# Side-chain swaps in a nanobody against a RAMA domain-containing protein

The target is a bacterial RAMA domain-containing protein.

Target sequence: MGYIEIADVTLQMIIDAGIILPGTSVYNSVDENIVGVLNEDGSITLDINGQLKNFPYPSGAARAIVNLSVNGWIFWKIKENNLFNTLKHYKDLYLKLNPLKNKI

Starting nanobody, numbered sequentially along its chain: DVQLVESGGGLVQPGGSLRLSCAASGFTLSEYRMSWFRQAPGKEREFIGAIAPGSSYEYYAVSEKGRFTISRDNSKNTLYLQMNSLRPEDTAVYYCAALDLPPGYSPDDIPFYWGQGTLVTVSS

Folding the sequences together gives this model.
Amino acid sequence: MGYIEIADVTLQMIIDAGIILPGTSVYNSVDENIVGVLNEDGSITLDINGQLKNFPYPSGAARAIVNLSVNGWIFWKIKENNLFNTLKHYKDLYLKLNPLKNKI
Amino acid sequence: DVQLVESGGGLVQPGGSLRLSCAASGFTLSEYRMSWFRQAPGKEREFIGAIAPGSSYEYYAVSEKGRFTISRDNSKNTLYLQMNSLRPEDTAVYYCAALDLPPGYSPDDIPFYWGQGTLVTVSS
């Protein structure tokens, strides 16, 4: 038996598992006027100064707004059930669906 | 107590249509993300699509190519899957699922609460 490794979780993996629905808006955790669109491939599209720009990762999209290194999984939220949940919340749900396998 | 009960499965010929139902009890279906999955023999459970809570926003896995339609009837607390142009490859057990139910609703700490499934067989 081999080791089962923990792979980095991507937004695309979470979308493919049916946990996040793409084509919806993502919002900044503090300022809901900061809005992006989540794409099927896990990238985020932002309108920056009237131009649509595509960012492959949530932290890259966040850095484009605040010009600081920030945790994109906490920076962005999705609205469901009249509640906002961070991308980290959905990542945590995905990890419960795909728990660590035994280390042998 | 929370329950999801799928029905409407059965034997259907290729090219046929079938409508699956998922009756929910113990919670208000429209308040939660509702999904359909399927599992063919010897394969992993596959996401089909979902309908967002409180809206008409629907999302489908690319593989379905417009053959399947998800809807819900809030007055009956019921989710539907309309399947058209069925193929032998669609043979599977079909499950409905509710995402992220509150802690008191699920006996296990799991992301999806699953129904029991309904078998669809597409064969001549």

All structures and binding effects described here are computed predictions, not measurements.

## Design 1: Pro107Val and Phe112Trp

In the binder's CDR3 loop, Pro107 has no consistent partner, while Phe112 rests against target Ile19. The design scores far below the start. It yields no reliable bound structure, so contacts cannot explain the drop, and the start remains the working design.

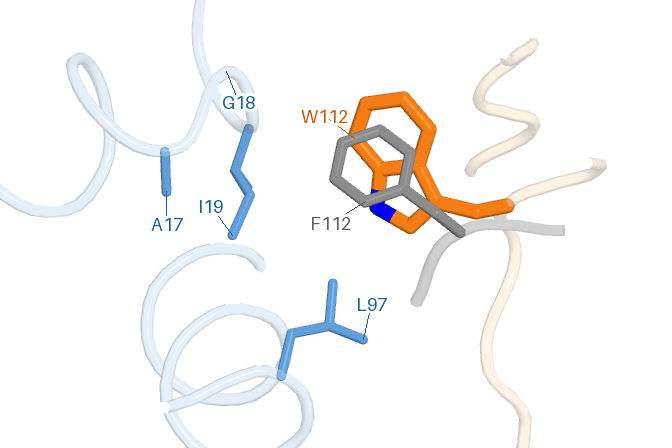
Phe112Trp near target Ile19 and Leu97, with the old side chain gray, the new one orange and target residues blue. Only one of the repeated predictions is pictured each time, with dashes for its possible hydrogen bonds; the text counts only contacts that most of the models share.

## Design 2: Arg33Ile and Tyr57Leu

Arg33 in CDR1 forms a salt bridge with target Glu80 and hydrogen-bonds to the backbone of Gly18 and Ile19. Tyr57 in CDR2 touches target Leu21 and Thr24 and bonds to the Pro22 backbone. Predicted affinity decreases sharply, and both swaps are dropped. No dependable complex emerges, plausibly because hydrocarbon side chains cannot supply those polar bonds.

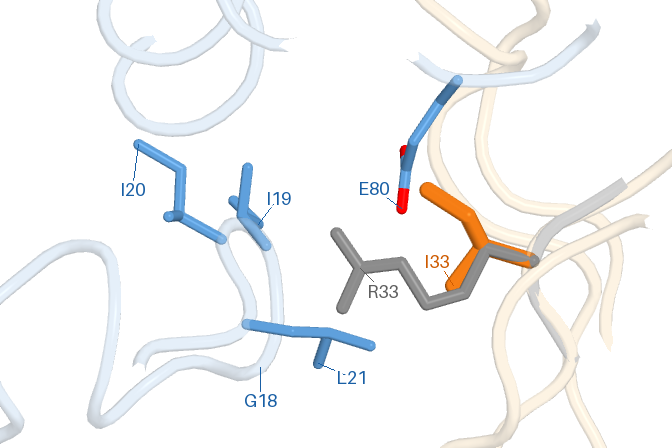
Arg33Ile laid onto the earlier pose, near target Gly18, Ile19 and Glu80.

## Design 3: Ile110Val and Pro111Lys

In CDR3, Ile110 makes no lasting contact, while Pro111 lies against target Leu93, Lys96 and Leu97, at the end of a helix. This design is predicted to bind more tightly and becomes the working design.

The binder shifts: Val110 meets target Leu93 and Leu97, and Lys111 only grazes Leu97. Binder Asp100 loses its contacts, but framework Phe37 reaches target Pro99 and Leu100, and framework Arg45 bonds to the Pro99 backbone. This new foothold probably outweighs the losses.

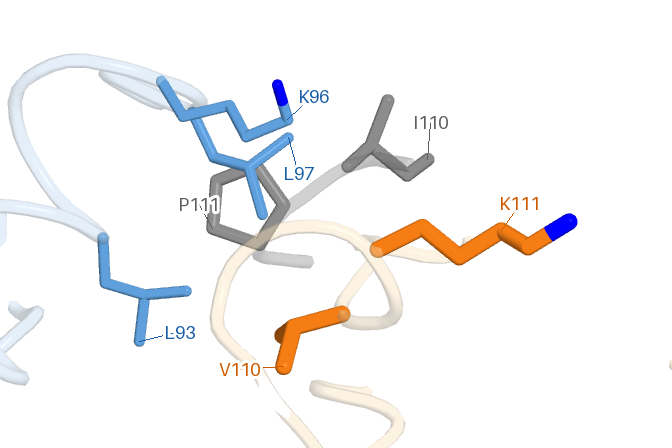
Ile110Val and Pro111Lys beside target Leu93, Lys96 and Leu97.

## Design 4: Tyr57Phe and Pro107Phe

Binder Tyr57 bonds to the target's Pro22 backbone, and binder Pro107 now touches target Asp92. Predicted affinity is essentially unchanged, so neither swap is kept. Phe57, lacking a hydroxyl, loses the bond but stays against target Leu21 and Thr24, while Phe107 adds contact with target Leu93 and Lys96. Gains and losses may cancel.

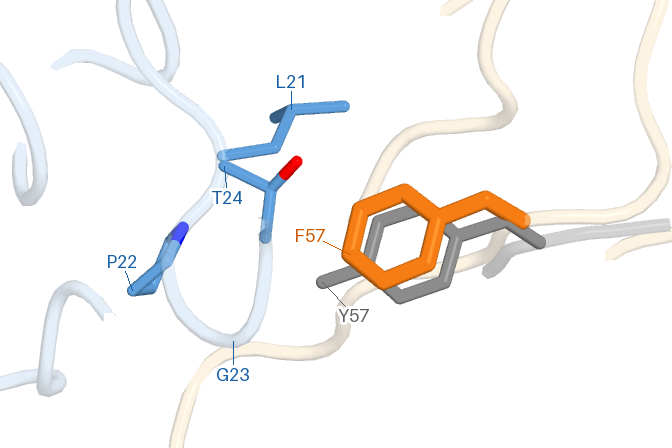
Tyr57Phe beside target Leu21, Pro22, Gly23 and Thr24.

## Design 5: Arg33Asn and Tyr105Phe

Binder Arg33 links target Glu80 with the Gly18 and Ile19 backbone, and Tyr105 in CDR3 hydrogen-bonds to target His89. The pair scores far below the working design and is discarded. No trustworthy placement is found. Asparagine is polar, but probably too short to replace arginine and uncharged besides; losing the tyrosine hydroxyl may also matter.

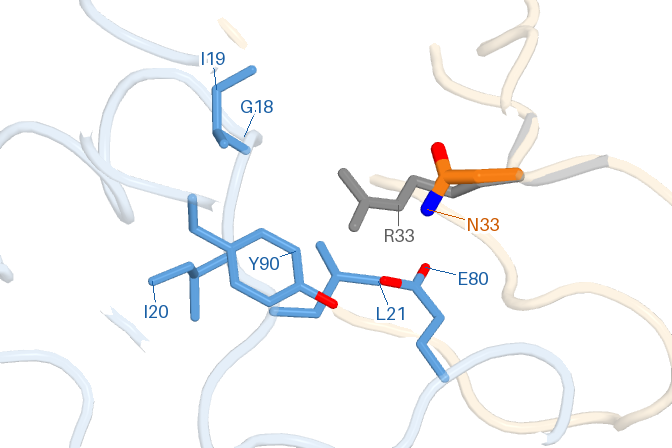
Arg33Asn laid onto the earlier pose, near target Gly18, Ile19 and Glu80.

## Design 6: Pro107Val and Phe112Trp

The swaps from design 1 return, now with Pro107 touching target Asp92 and Phe112 touching target Ile19 and Pro99. Predicted affinity increases, making this the working design.

Val107 contacts target Asp92, Leu93 and Lys96. Trp112 lies against target Leu97 and Pro99 and bonds to the Leu97 backbone; unlike phenylalanine, tryptophan has a ring NH to donate. The shift in design 3 likely made these contacts possible, showing how much a swap can depend on its background.

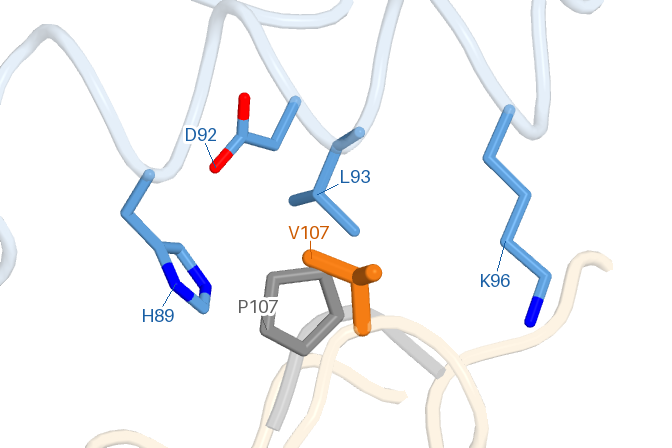
Pro107Val beside target His89, Asp92, Leu93 and Lys96.

## Design 7: Tyr59Glu and Asp108Gly

Tyr59 in CDR2 covers target Leu21, Pro22 and Glu40, while Asp108 in CDR3 forms a salt bridge with target Lys96. The design is predicted to bind more weakly and is set aside. Glu59 holds no stable contact, perhaps repelled by target Glu40, and Gly108 has no charge to offer the lysine. Either loss could be responsible.

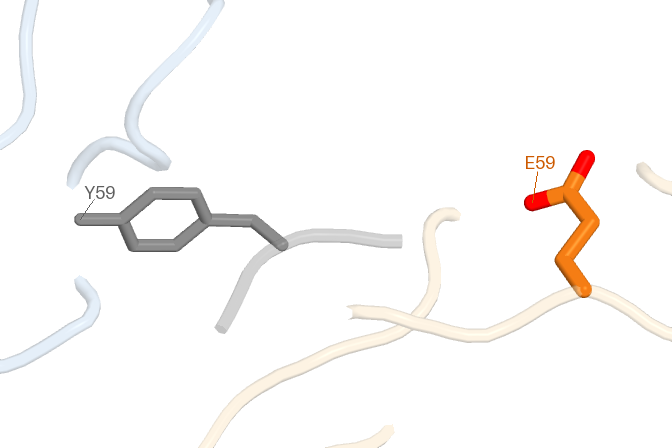
Tyr59Glu with the old binder laid onto the new pose and no target residue near enough to draw.

## Design 8: Glu31Asp and Trp112Glu

Glu31 in CDR1 only brushes target Asn81, whereas binder Trp112 engages target Leu97 and Pro99. Predicted affinity decreases greatly, and the working design stands. There is no reliable complex to inspect, but a carboxylate seems a poor match for those nonpolar side chains.

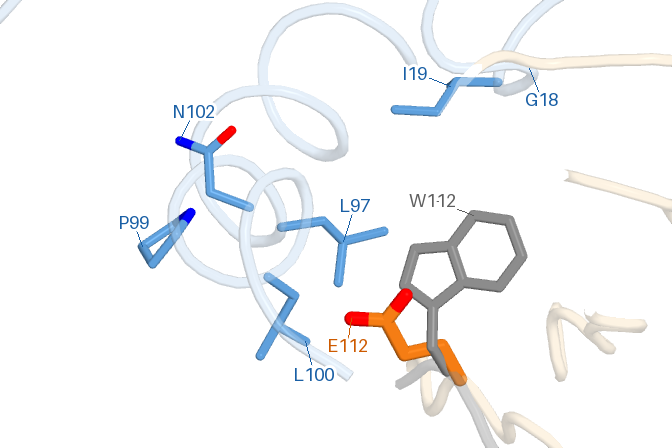
Trp112Glu near target Ile19, Leu97 and Pro99.

## Design 9: Val107Tyr and Trp112Ser

Binder Val107 sits on the target helix at Asp92, Leu93 and Lys96, and binder Trp112 on the loop that follows. This design scores far below the working design and is dropped. The binder moves, Tyr107 finds no regular partner, Ser112 merely skims target Leu97, and framework contacts with target Pro99 and Leu100 disappear. Since design 4 accommodates a ring at 107, losing tryptophan is the likelier cause, though it is not isolated.

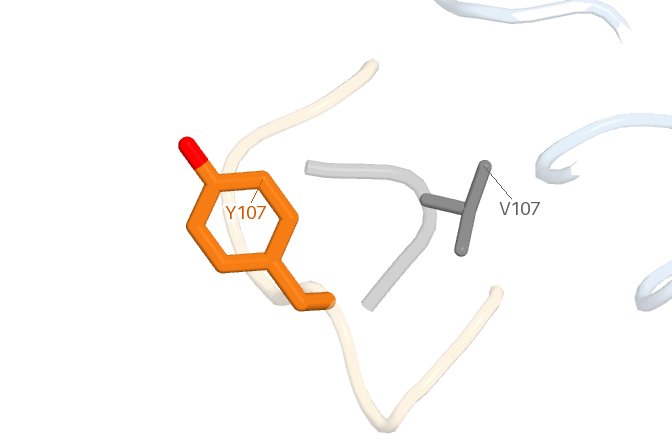
Val107Tyr with the old binder laid onto the new pose and no target residue near enough to draw.

## Design 10: Arg33Glu and Val110Leu

Binder Arg33 pairs with target Glu80, and binder Val110 nestles against target Leu93 and Leu97. The result is predicted to bind much more weakly and is not kept. No convincing bound arrangement appears. An acid facing target Glu80 is probably repelled, and the larger leucine may contribute too.

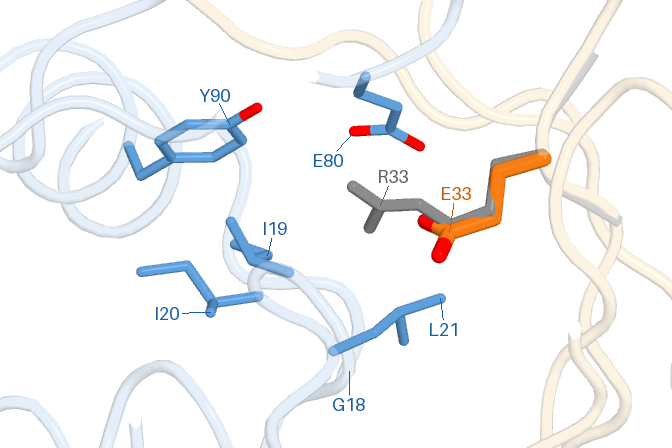
Arg33Glu laid onto the earlier pose, near target Gly18, Ile19 and Glu80.

## Design 11: Tyr57Trp and Leu101Ile

Binder Tyr57 engages target Leu21, Pro22 and Thr24, while Leu101 in CDR3 leans on target Tyr90 and Leu93. Predicted affinity decreases, so both swaps are left behind. Trp57 only grazes target Gly23, and Ile101 makes faint contact with target Asn85, His89 and Leu93. Similar chemistry apparently cannot make up for a different shape.

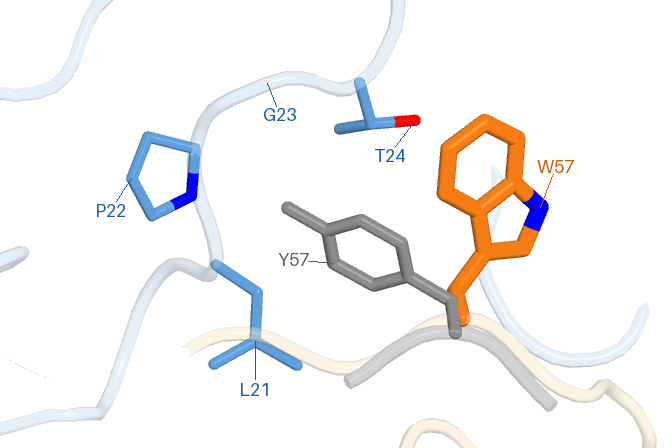
Tyr57Trp beside target Leu21, Pro22, Gly23 and Thr24.

## Design 12: Ser56Asp and Trp112Arg

Ser56 in CDR2 has no persistent contact, while binder Trp112 holds target Leu97 and Pro99. The pair scores below the working design and is discarded. Asp56 stays unengaged, and Arg112 bonds to the target's Ala17 backbone as the binder repositions. Framework contacts with target Pro99 and Leu100 vanish again, suggesting that an aromatic ring at 112 supports them.

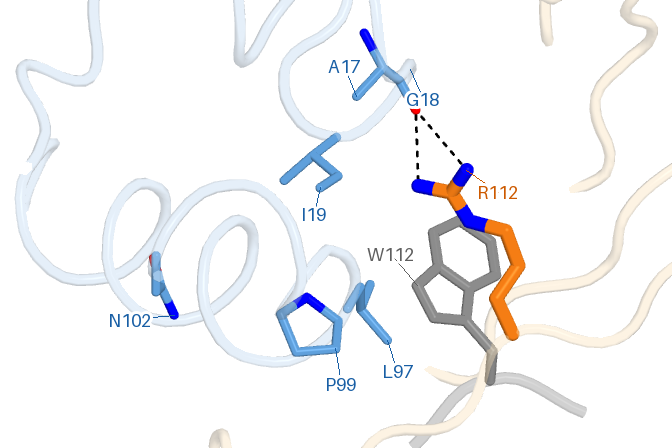
Trp112Arg near target Ala17, Leu97 and Pro99.

## Design 13: Arg33Lys and Tyr57Phe

Binder Arg33 bonds to target Gly18, Ile19 and Glu80, and binder Tyr57 to target Pro22. Predicted affinity decreases steeply, leaving the working design in place. Lys33 keeps the backbone bonds but loses the salt bridge, and Phe57 retains only target Leu21. Tyr57Phe is tolerated in design 4, so suspicion falls on lysine, whose single amine may not span the partners that arginine's broad guanidinium group reaches.

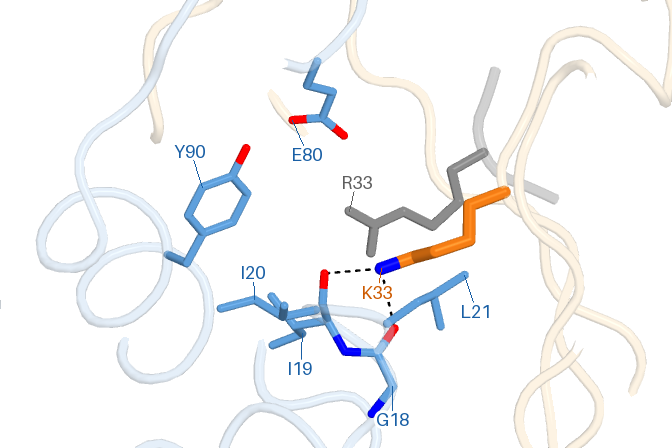
Arg33Lys near target Gly18, Ile19, Leu21 and Glu80.

## Design 14: Pro103Leu and Tyr105Pro

In CDR3, Pro103 rests on target Leu83, and Tyr105 now only brushes target His89. The design scores about level with the working design and is not adopted. Leu103 loses its contact, Pro105 remains marginal, and binder Val107 gains target His89, possibly an even trade.

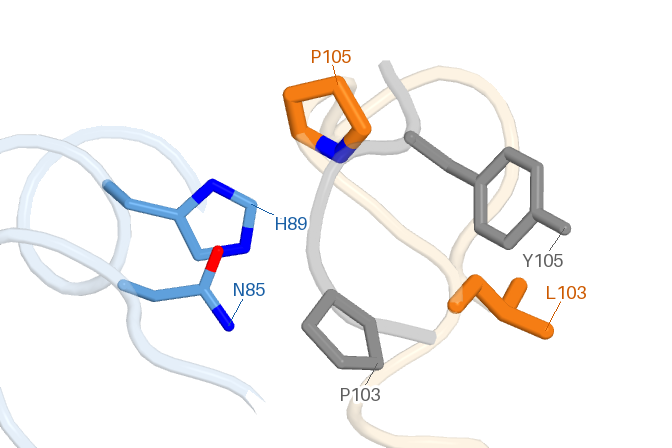
Pro103Leu and Tyr105Pro near target Asn85 and His89, with the old binder laid onto the new pose.

## Design 15: Pro53Ala and Tyr105Pro

Pro53 in CDR2 touches target Glu80 and Asn81, while binder Tyr105 lightly contacts target His89. This design is predicted to bind much more tightly and becomes the working design.

Ala53 keeps both contacts and adds hydrogen bonds from its backbone to target Glu80 and the Asn81 backbone. Pro105 bonds through its backbone to target His89, and binder Glu31 and Ala52 gain contacts with target Asn81 and Glu80, respectively. Alanine has the backbone NH that proline lacks, a likely reason for the gain. Tyr105Pro brings no net gain in design 14, but neither swap is tested alone.

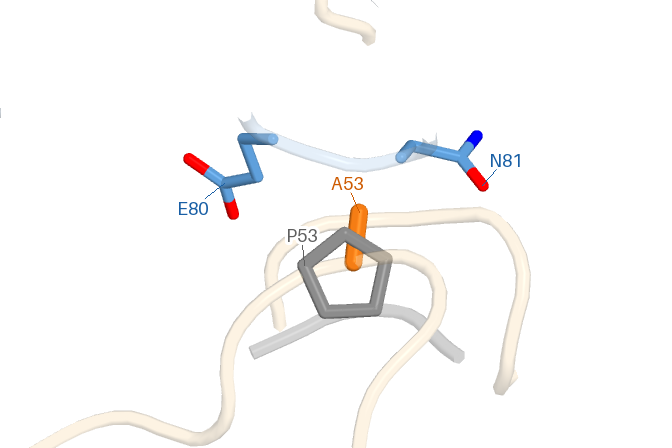
Pro53Ala beside target Glu80 and Asn81.

## Design 16: Tyr57Gly and Tyr59Trp

Binder Tyr57 contacts target Pro22 and Thr24, and binder Tyr59 covers target Leu21, Pro22 and Glu40. Predicted affinity decreases sharply, and the swaps are dropped. Gly57 loses hold of the target, and Trp59 touches only Leu21 there. One larger ring apparently cannot replace two well-placed tyrosines.

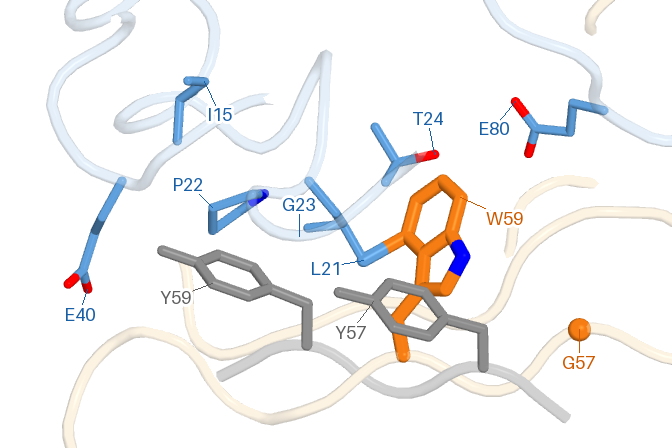
Tyr57Gly and Tyr59Trp near target Leu21, Pro22, Thr24 and Glu40.

## What the predictions favor

Design 15 is the best overall and scores far above the start. It carries Pro53Ala, Tyr105Pro, Pro107Val, Ile110Val, Pro111Lys and Phe112Trp.

Final sequence: DVQLVESGGGLVQPGGSLRLSCAASGFTLSEYRMSWFRQAPGKEREFIGAIAAGSSYEYYAVSEKGRFTISRDNSKNTLYLQMNSLRPEDTAVYYCAALDLPPGPSVDDVKWYWGQGTLVTVSS

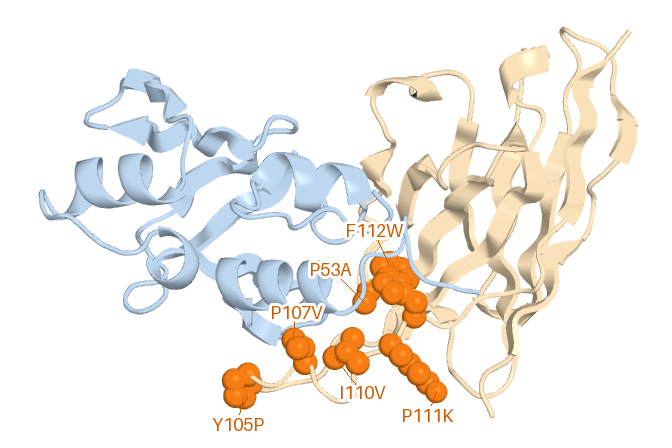
The final complex, with the target pale blue, the binder pale orange and side chains that differ from the start as orange spheres.

The predictions favor arginine at binder position 33, joining target Glu80 to the Gly18 and Ile19 backbone, and a small residue with a free backbone NH at 53. Tyrosines at binder positions 57 and 59 suit the target surface around Leu21 and Pro22.

Along the target helix, they favor valines at binder positions 107 and 110, with binder Asp108 facing target Lys96. Binder Trp112, alongside framework Phe37 and Arg45, holds the target loop around Pro99.

Because swaps come in pairs, these individual roles remain inferences. The predictions argue against replacing binder Arg33, even with lysine, removing or enlarging the rings at 57 and 59, and putting a small or charged side chain at 112.